Side-chain replacements in a nanobody against a Bacillales DUF2533 protein

The target was a DUF2533 domain-containing protein from Bacillales.

Target sequence, possibly a single domain of the protein: MSVHKDLINHAANQNKTYQVFQELDQQRENYIEEAVELCKQGLPFSTDKINEVTNRMNKINLRFVPTRKNVTIEMVREYVKSLTNQQ

Starting nanobody, numbered sequentially along the chain: EVQLVESGGGLVQAGGSLRLSCAASGSNDSNYDAGWYRQAPGKQRVVVASITDEGDTDYSNSVKGRFTISRDNAKNTVYLQMNSLKPEDTAVYYCWLEAYGMFTYWGQGTQVTVSS

Backbone model:
Amino acid sequence: MSVHKDLINHAANQNKTYQVFQELDQQRENYIEEAVELCKQGLPFSTDKINEVTNRMNKINLRFVPTRKNVTIEMVREYVKSLTNQQ
Amino acid sequence: EVQLVESGGGLVQAGGSLRLSCAASGSNDSNYDAGWYRQAPGKQRVVVASITDEGDTDYSNSVKGRFTISRDNAKNTVYLQMNSLKPEDTAVYYCWLEAYGMFTYWGQGTQVTVSS
Repeated sequence: MSVHKDLINHAANQNKTYQVFQELDQQRENYIEEAVELCKQGLPFSTDKINEVTNRMNKINLRFVPTRKNVTIEMVREYVKSLTNQQ
Repeated sequence: EVQLVESGGGLVQAGGSLRLSCAASGSNDSNYDAGWYRQAPGKQRVVVASITDEGDTDYSNSVKGRFTISRDNAKNTVYLQMNSLKPEDTAVYYCWLEAYGMFTYWGQGTQVTVSS
């Protein structure tokens, strides 16, 4: 969903730290999409860029957002497999 | 695309109970963590409870002993049972889900109002 992540961010928009988190979250999403697309095509792919961003996001001390998981190659493959199984 | 639909909010007197539901459409049957956050008027959103894909639960101190998170994987639904409600529990409650460790989704929020 591309809608602004939540209306709570309005009250927190003065928090520069949360703005950095949102930018990293968008960058992480973009890298996930790249890996998924390569995986769909049967091409080699890496999760290193995803996890560099994930580690930076998790070092930001924000208690009102969930911690992001590191993404593994197998997680990407499992997700892509699930898309074909759902028809 | 996963969509989260929250229900069960409403107006209740202090001491009462509500059960919130968060139904996920389009998600896999068990490969997600989930939780509930709430936002009181003029406050930042804060965690209330979480549950992992393995069923491990965690709660904020303000709700321990009164709230219970659970999941029904067959229905792709996460629940928050809220007992002994207090006016301080008044907030918009947001369901949250992370699928495959990669995709985070938020519900639209459901209002809970606890009157004295």

Every structure here, and every gain, loss or tie, came from computation rather than measurement.

The first variant, Y100W in CDR3, left predicted binding essentially unchanged. The nanobody's Tyr100 had rested against Glu78, Tyr79 and Ser82 on a target helix and formed a hydrogen bond with Ser82. Tryptophan covered the same residues without that bond, while framework Arg45 picked up a contact with the target's Phe64. This suggested that a broad aromatic face mattered more here than the hydroxyl. The starting sequence remained the working design.

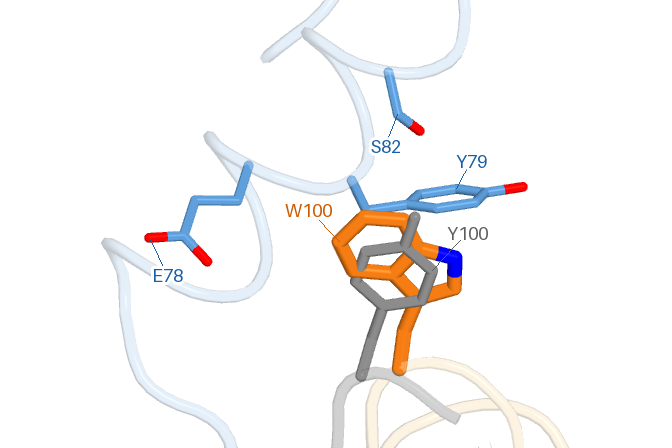
Y100W beside the target's Glu78, Tyr79 and Ser82, with the old side chain in gray, the new one in orange and target residues in blue. The close-ups each come from a single predicted structure, whose polar contacts are dashed; the text counts only contacts that most of the models share.

With Y100R and G101V together, predicted affinity was far lower. The model could not place this nanobody reliably, so there were no new contacts to compare with the tyrosine's helix contacts or with the hydrogen bond from the Gly101 backbone to the target's Arg28. Arginine swapped a rigid ring for a flexible, charged chain, and valine restricted the backbone where glycine had left it free. Either could have been responsible, and neither was kept.

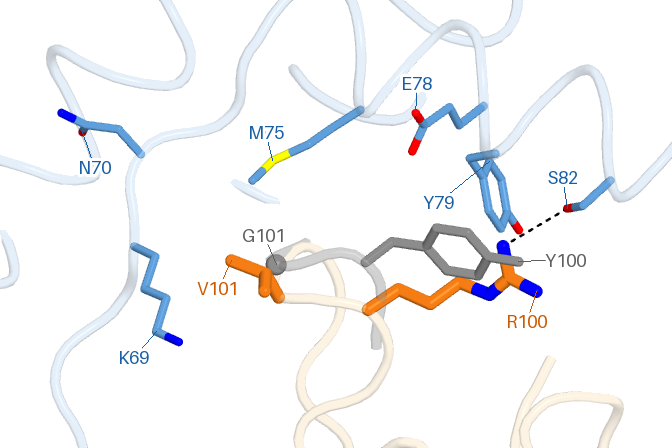
Y100R and G101V, with target residues including Lys69, Met75, Glu78, Tyr79 and Ser82.

Pairing N31Y in CDR1 with W96M at the base of CDR3 made the modelled interaction weaker. The nanobody's Asn31 had been hydrogen-bonded to the target's Glu78, and its Trp96 had lain against Pro66 in a target loop. Neither new side chain kept a consistent contact. Proline rings sit well on aromatic faces, which methionine lacks, but the polar contact vanished at the same time, so the loss could not be assigned to one replacement. Both were dropped.

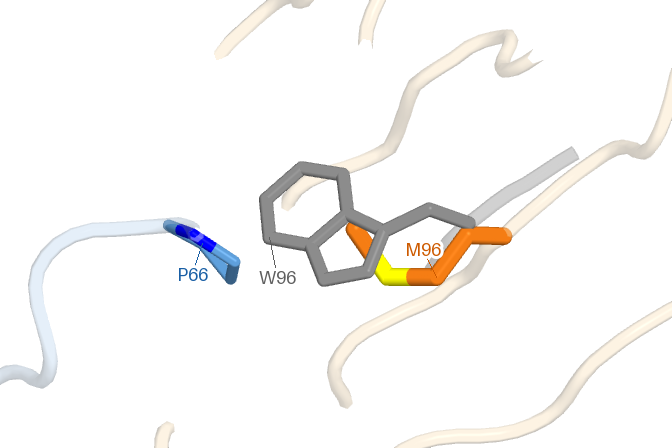
W96M near the target's Pro66.

The combination of N31H and Y100I scored far below the working design and gave no dependable binding geometry. It changed both of the nanobody side chains that had met the target's Glu78. Histidine can form hydrogen bonds, though with a different reach from asparagine, and isoleucine is hydrophobic but lacks a flat face to lay along the helix. Their separate effects could not be told apart, and the pair was discarded.

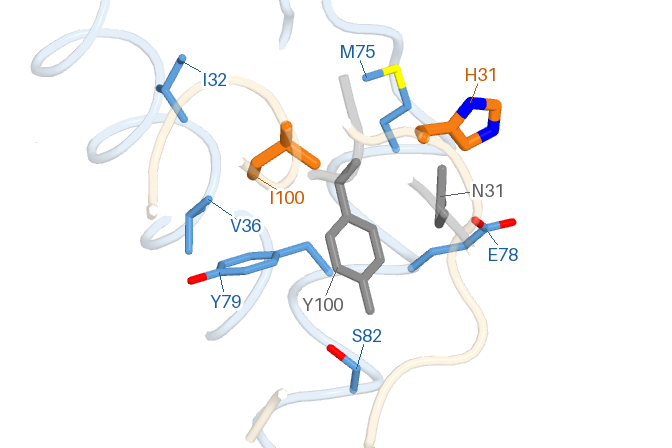
N31H and Y100I, with target residues including Met75, Glu78, Tyr79 and Ser82.

G26D, in CDR1, made no real difference to predicted affinity. The nanobody's Gly26 had only grazed the target's Gln86, and aspartate found no lasting partner. The position appeared to lie at the rim of the interface, where an added charge could face solvent. The working design kept its glycine.

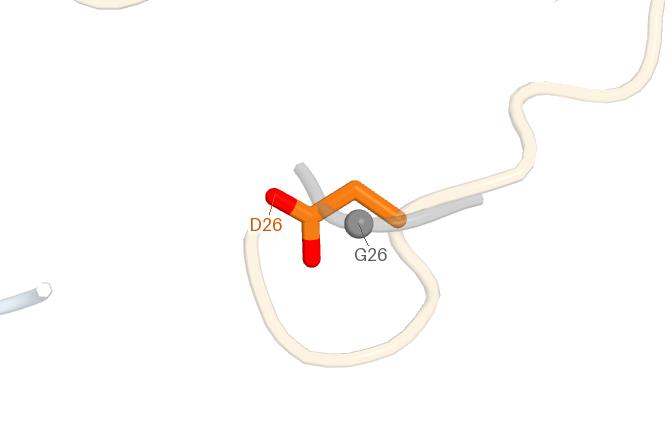
G26D, with no target residue close enough to be drawn.

M102I, in CDR3, was predicted to destabilize the complex severely. The nanobody's Met102 had nestled among the target's Ile32, Val71, Met75, Val76 and Tyr79, with its backbone hydrogen-bonded to Arg28. With isoleucine, no trustworthy complex emerged. Both side chains are hydrophobic, so the likely problem was shape: methionine is long and can bend into a recess, whereas isoleucine is shorter and branches right beside the backbone. Methionine stayed.

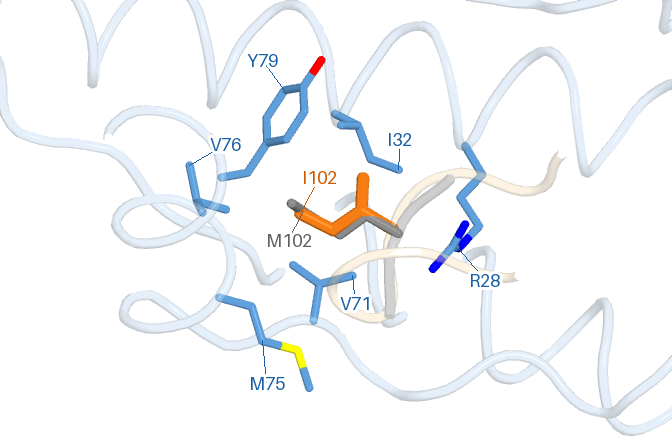
M102I among the target's Arg28, Ile32, Val71, Met75, Val76 and Tyr79.

Predicted binding was also sharply reduced by Y100T, which was not adopted. The model no longer settled on a docked arrangement. Threonine retained a hydroxyl, but it was presumably too short to span the target's Glu78, Tyr79 and Ser82 as the tyrosine had. Since this replacement came alone, it made a useful comparison with tryptophan: a ring without a hydroxyl had been tolerated, and a hydroxyl without a ring was not.

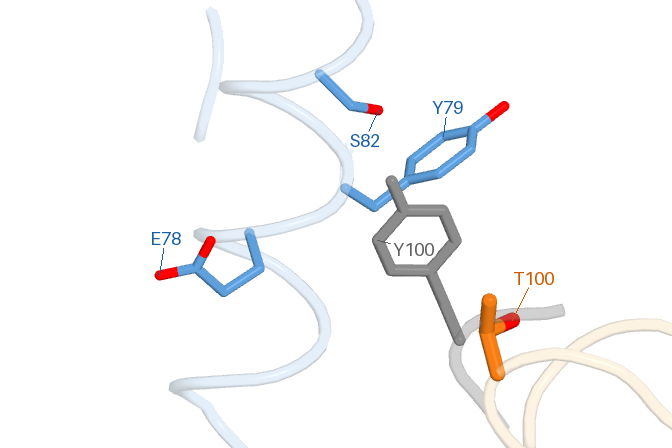
Y100T next to the target's Glu78, Tyr79 and Ser82.

When F103R and T104R were made together in CDR3, the modelled interaction got much weaker, and the nanobody's placement became uncertain. Its Phe103 had leaned on the target's Ile32 and Tyr79, while Thr104 had just brushed Arg68. One new positive charge therefore replaced a ring on a hydrophobic surface, and the other was introduced near a target arginine. Both were plausible liabilities, and neither went forward.

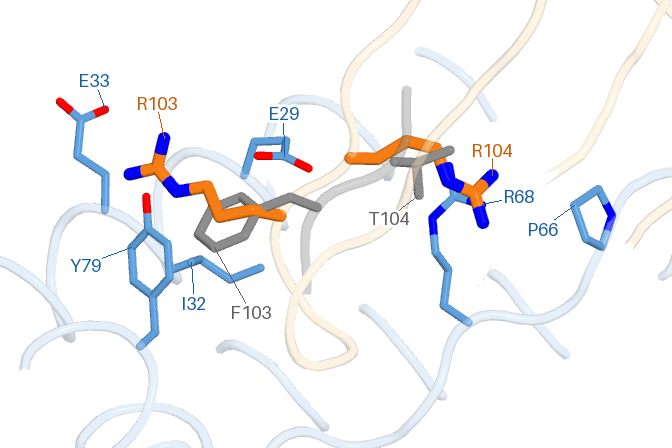
F103R and T104R, with target residues including Ile32, Pro66, Arg68 and Tyr79.

F103K by itself scored below the working design, though by less than the double arginine variant had. Its docking was still too uncertain for contacts to be read. Lysine has a hydrocarbon stem, but that was probably a poor substitute for a phenyl ring against the target's Ile32 and Tyr79, and its charged tip would prefer water. Phenylalanine was retained.

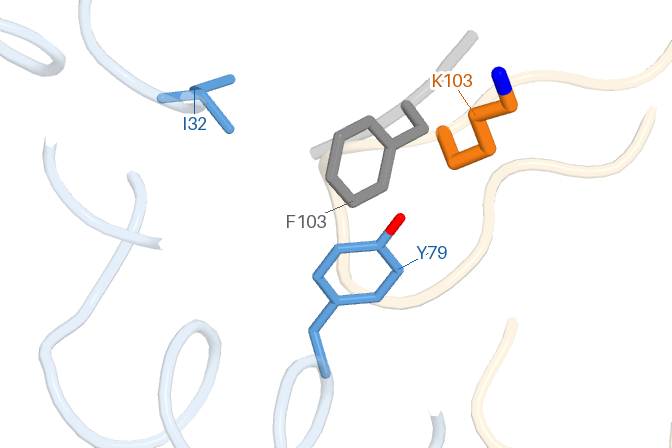
F103K beside the target's Ile32 and Tyr79.

With A99L, in CDR3, predicted affinity was higher. Neither alanine nor leucine made a persistent contact with the target, and the differences appeared elsewhere. The nanobody's framework Tyr37 gained a contact with the target's Val65 and a hydrogen bond to its backbone, and framework Arg45 gained a hydrogen bond to the backbone of the target's Phe64. Meanwhile, the nanobody's Met102 lost touch with the target's Met75. Leucine may have supported CDR3 in a way that seated the framework better, but the contacts did not establish a mechanism. The A99L variant became the working design.

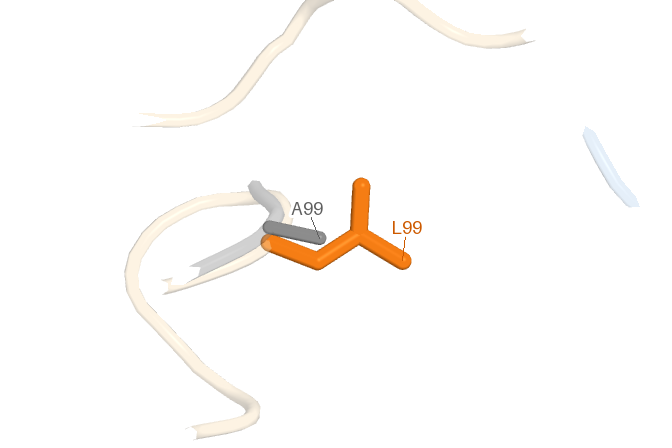
A99L, with no target residue near enough to appear.

Adding S27T in CDR1 left the modelled interaction about as strong as before. Serine and threonine both only skimmed the target's Gln86, so the extra methyl group seemed to have little to act on. A contact appeared between the nanobody's Tyr94 and the target's Ile8 without a noticeable benefit. The replacement was not carried forward.

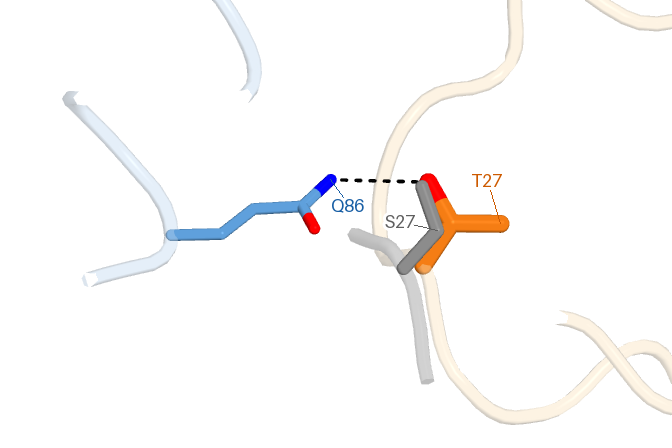
S27T near the target's Gln86.

M102V scored far below the working design and was set aside. Methionine had been reaching the target's Ile32, Val71, Val76 and Tyr79 while its backbone bonded to Arg28, and the valine variant had no well-defined bound position. Valine branches at the same point as isoleucine and is shorter still. The two results together suggested that this hydrophobic site needed reach and flexibility as well as greasiness.

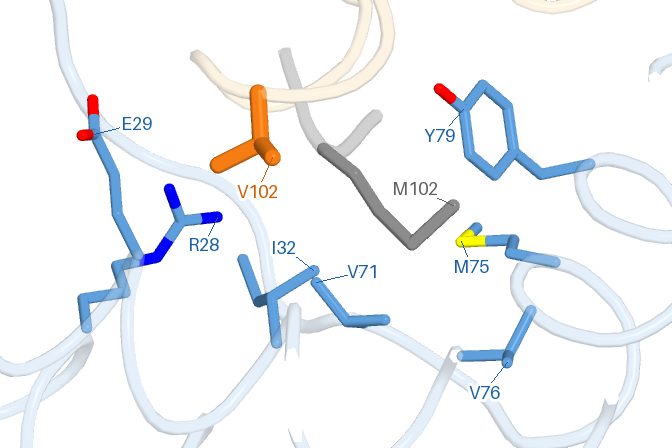
M102V with the target's Arg28, Glu29, Ile32, Val71, Met75, Val76 and Tyr79.

G101V, now without a change at position 100, greatly reduced predicted binding. Locally, the valine kept the backbone hydrogen bond to the target's Arg28 and added contacts with Lys69 and Met75, but the whole nanobody shifted. Its Tyr37 and Arg45 lost their hydrogen bonds to the target backbone at Val65 and Phe64, its Gln44 came away from Phe64, and Arg45 touched the target's Leu7 instead. The added bulk apparently could be accommodated only by disturbing the framework's hold on the target loop, so glycine stayed.

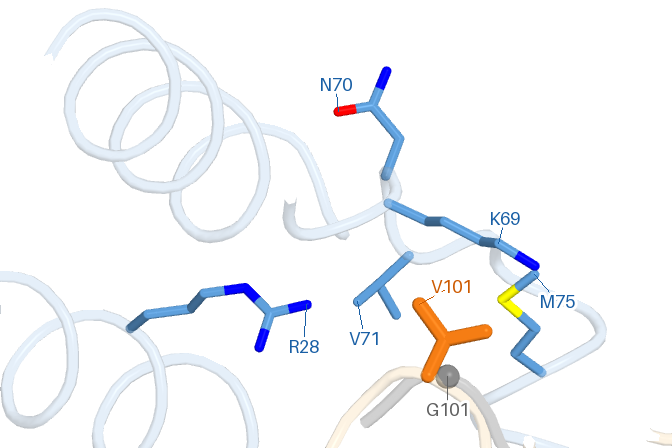
G101V among the target's Arg28, Lys69, Asn70, Val71 and Met75.

D33E in CDR1, combined with Y100F, was predicted to stabilize the complex. The nanobody's Glu33 preserved the salt bridge that aspartate had made with the target's Lys69. Phe100 still lay along the target's Glu78, Tyr79 and Ser82, without the hydrogen bond to Ser82. In addition, the nanobody's Glu98 formed its own salt bridge with Lys69, and its Met102 regained contact with the target's Met75. The longer acid may have let the lysine sit between both carboxylates, while phenylalanine supplied the aromatic face. Neither replacement was tried alone, so the credit belonged to the pair, and both joined A99L in the working design.

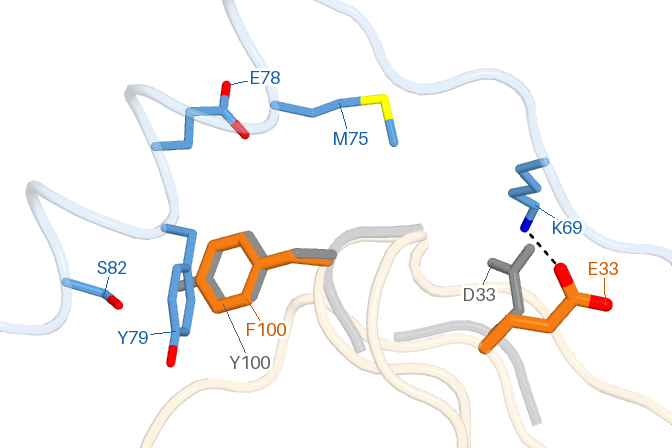
D33E and Y100F, with the target's Lys69, Met75, Glu78, Tyr79 and Ser82.

Predicted affinity was much lower for D29T with F100V, and the model gave no convincing complex. The nanobody's Asp29, in CDR1, had made only glancing contact with the target's Ser82, whereas Phe100 had covered Glu78, Tyr79 and Ser82. Losing the ring was the likelier cause, given the other non-aromatic residues tried there, although a contribution from D29T could not be excluded. Both were left out.

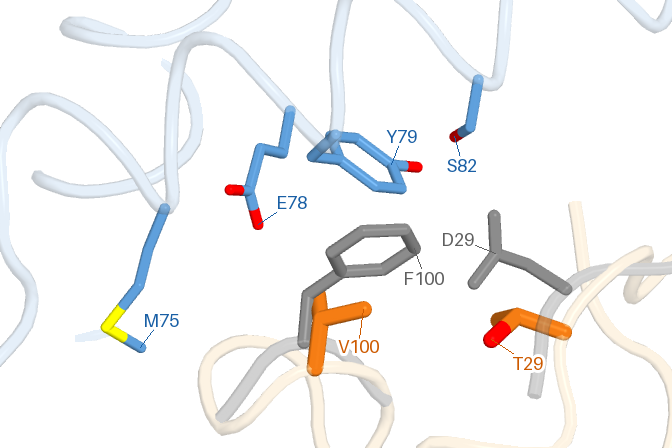
D29T and F100V near the target's Met75, Glu78, Tyr79 and Ser82.

F103S made the modelled interaction far weaker and left the nanobody's position unresolved. A small polar side chain could hardly cover the target's Ile32 and Tyr79 as phenylalanine had. Because serine is uncharged, the result suggested that the trouble with lysine and arginine had involved the missing ring and not just the added charge. The working design kept Phe103.

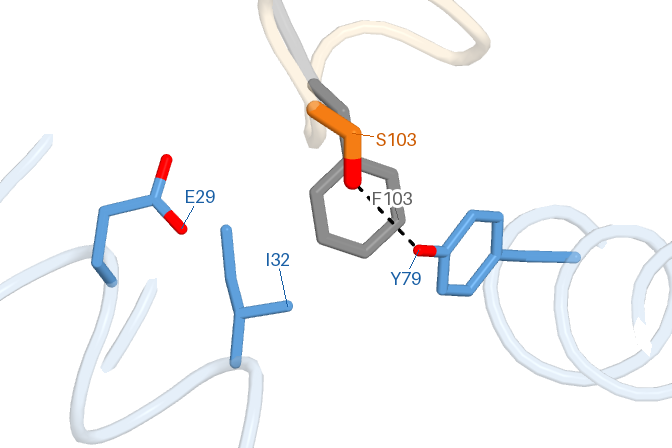
F103S with the target's Glu29, Ile32 and Tyr79.

T104H improved predicted binding. In the working design, the nanobody's Thr104 had been resting against the target's Arg68, and histidine maintained that contact while adding a hydrogen bond to the same residue. A neutral imidazole can accept a hydrogen bond and offers a flat surface, both of which suit an arginine neighbor. This apparently outweighed the loss of hydrogen bonds from the nanobody's Tyr37 to the target's Val65 backbone and from its Gly101 backbone to the target's Arg28. The replacement was kept.

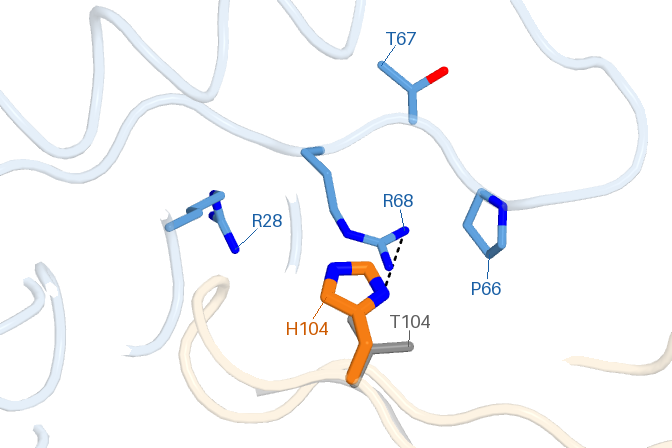
T104H with the target's Arg28, Pro66, Thr67 and Arg68.

The best design overall carried D33E, A99L, Y100F and T104H. It scored far above the starting nanobody, and its interface was modelled with confidence.

Final sequence: EVQLVESGGGLVQAGGSLRLSCAASGSNDSNYEAGWYRQAPGKQRVVVASITDEGDTDYSNSVKGRFTISRDNAKNTVYLQMNSLKPEDTAVYYCWLELFGMFHYWGQGTQVTVSS

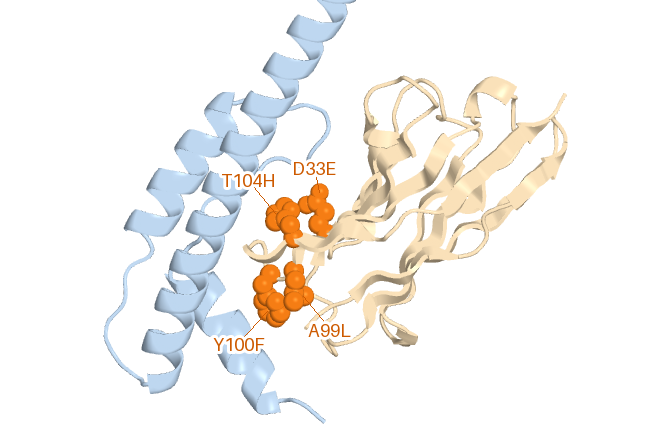
The whole final complex, with the target in pale blue, the nanobody in pale orange and the side chains that differ from the start as orange spheres.

For this target, the predictions favored a CDR3 closely fitted to the helical surface. That meant an aromatic ring at nanobody position 100 along the target's Glu78, Tyr79 and Ser82, glycine at 101, a long, flexible methionine at 102 in the hydrophobic site around the target's Ile32, Val71, Met75, Val76 and Tyr79, and phenylalanine at 103 against Ile32 and Tyr79. Leucine was preferred to alanine at 99, seemingly for indirect reasons.

On the target's loop, the favored design offered acidic side chains at nanobody positions 33 and 98 to Lys69, and histidine at 104 to Arg68. The nanobody's Tyr37, Gln44, Arg45, Trp96 and Trp106 held the target stretch from Phe64 to Pro66, with the aromatic rings gathered around the proline. The replacements at nanobody positions 26 and 27 mattered little. The predictions argued against non-aromatic residues at 100, valine's bulk at 101, short branched side chains at 102, charged or small polar residues at 103, and giving up Asn31 and Trp96 together.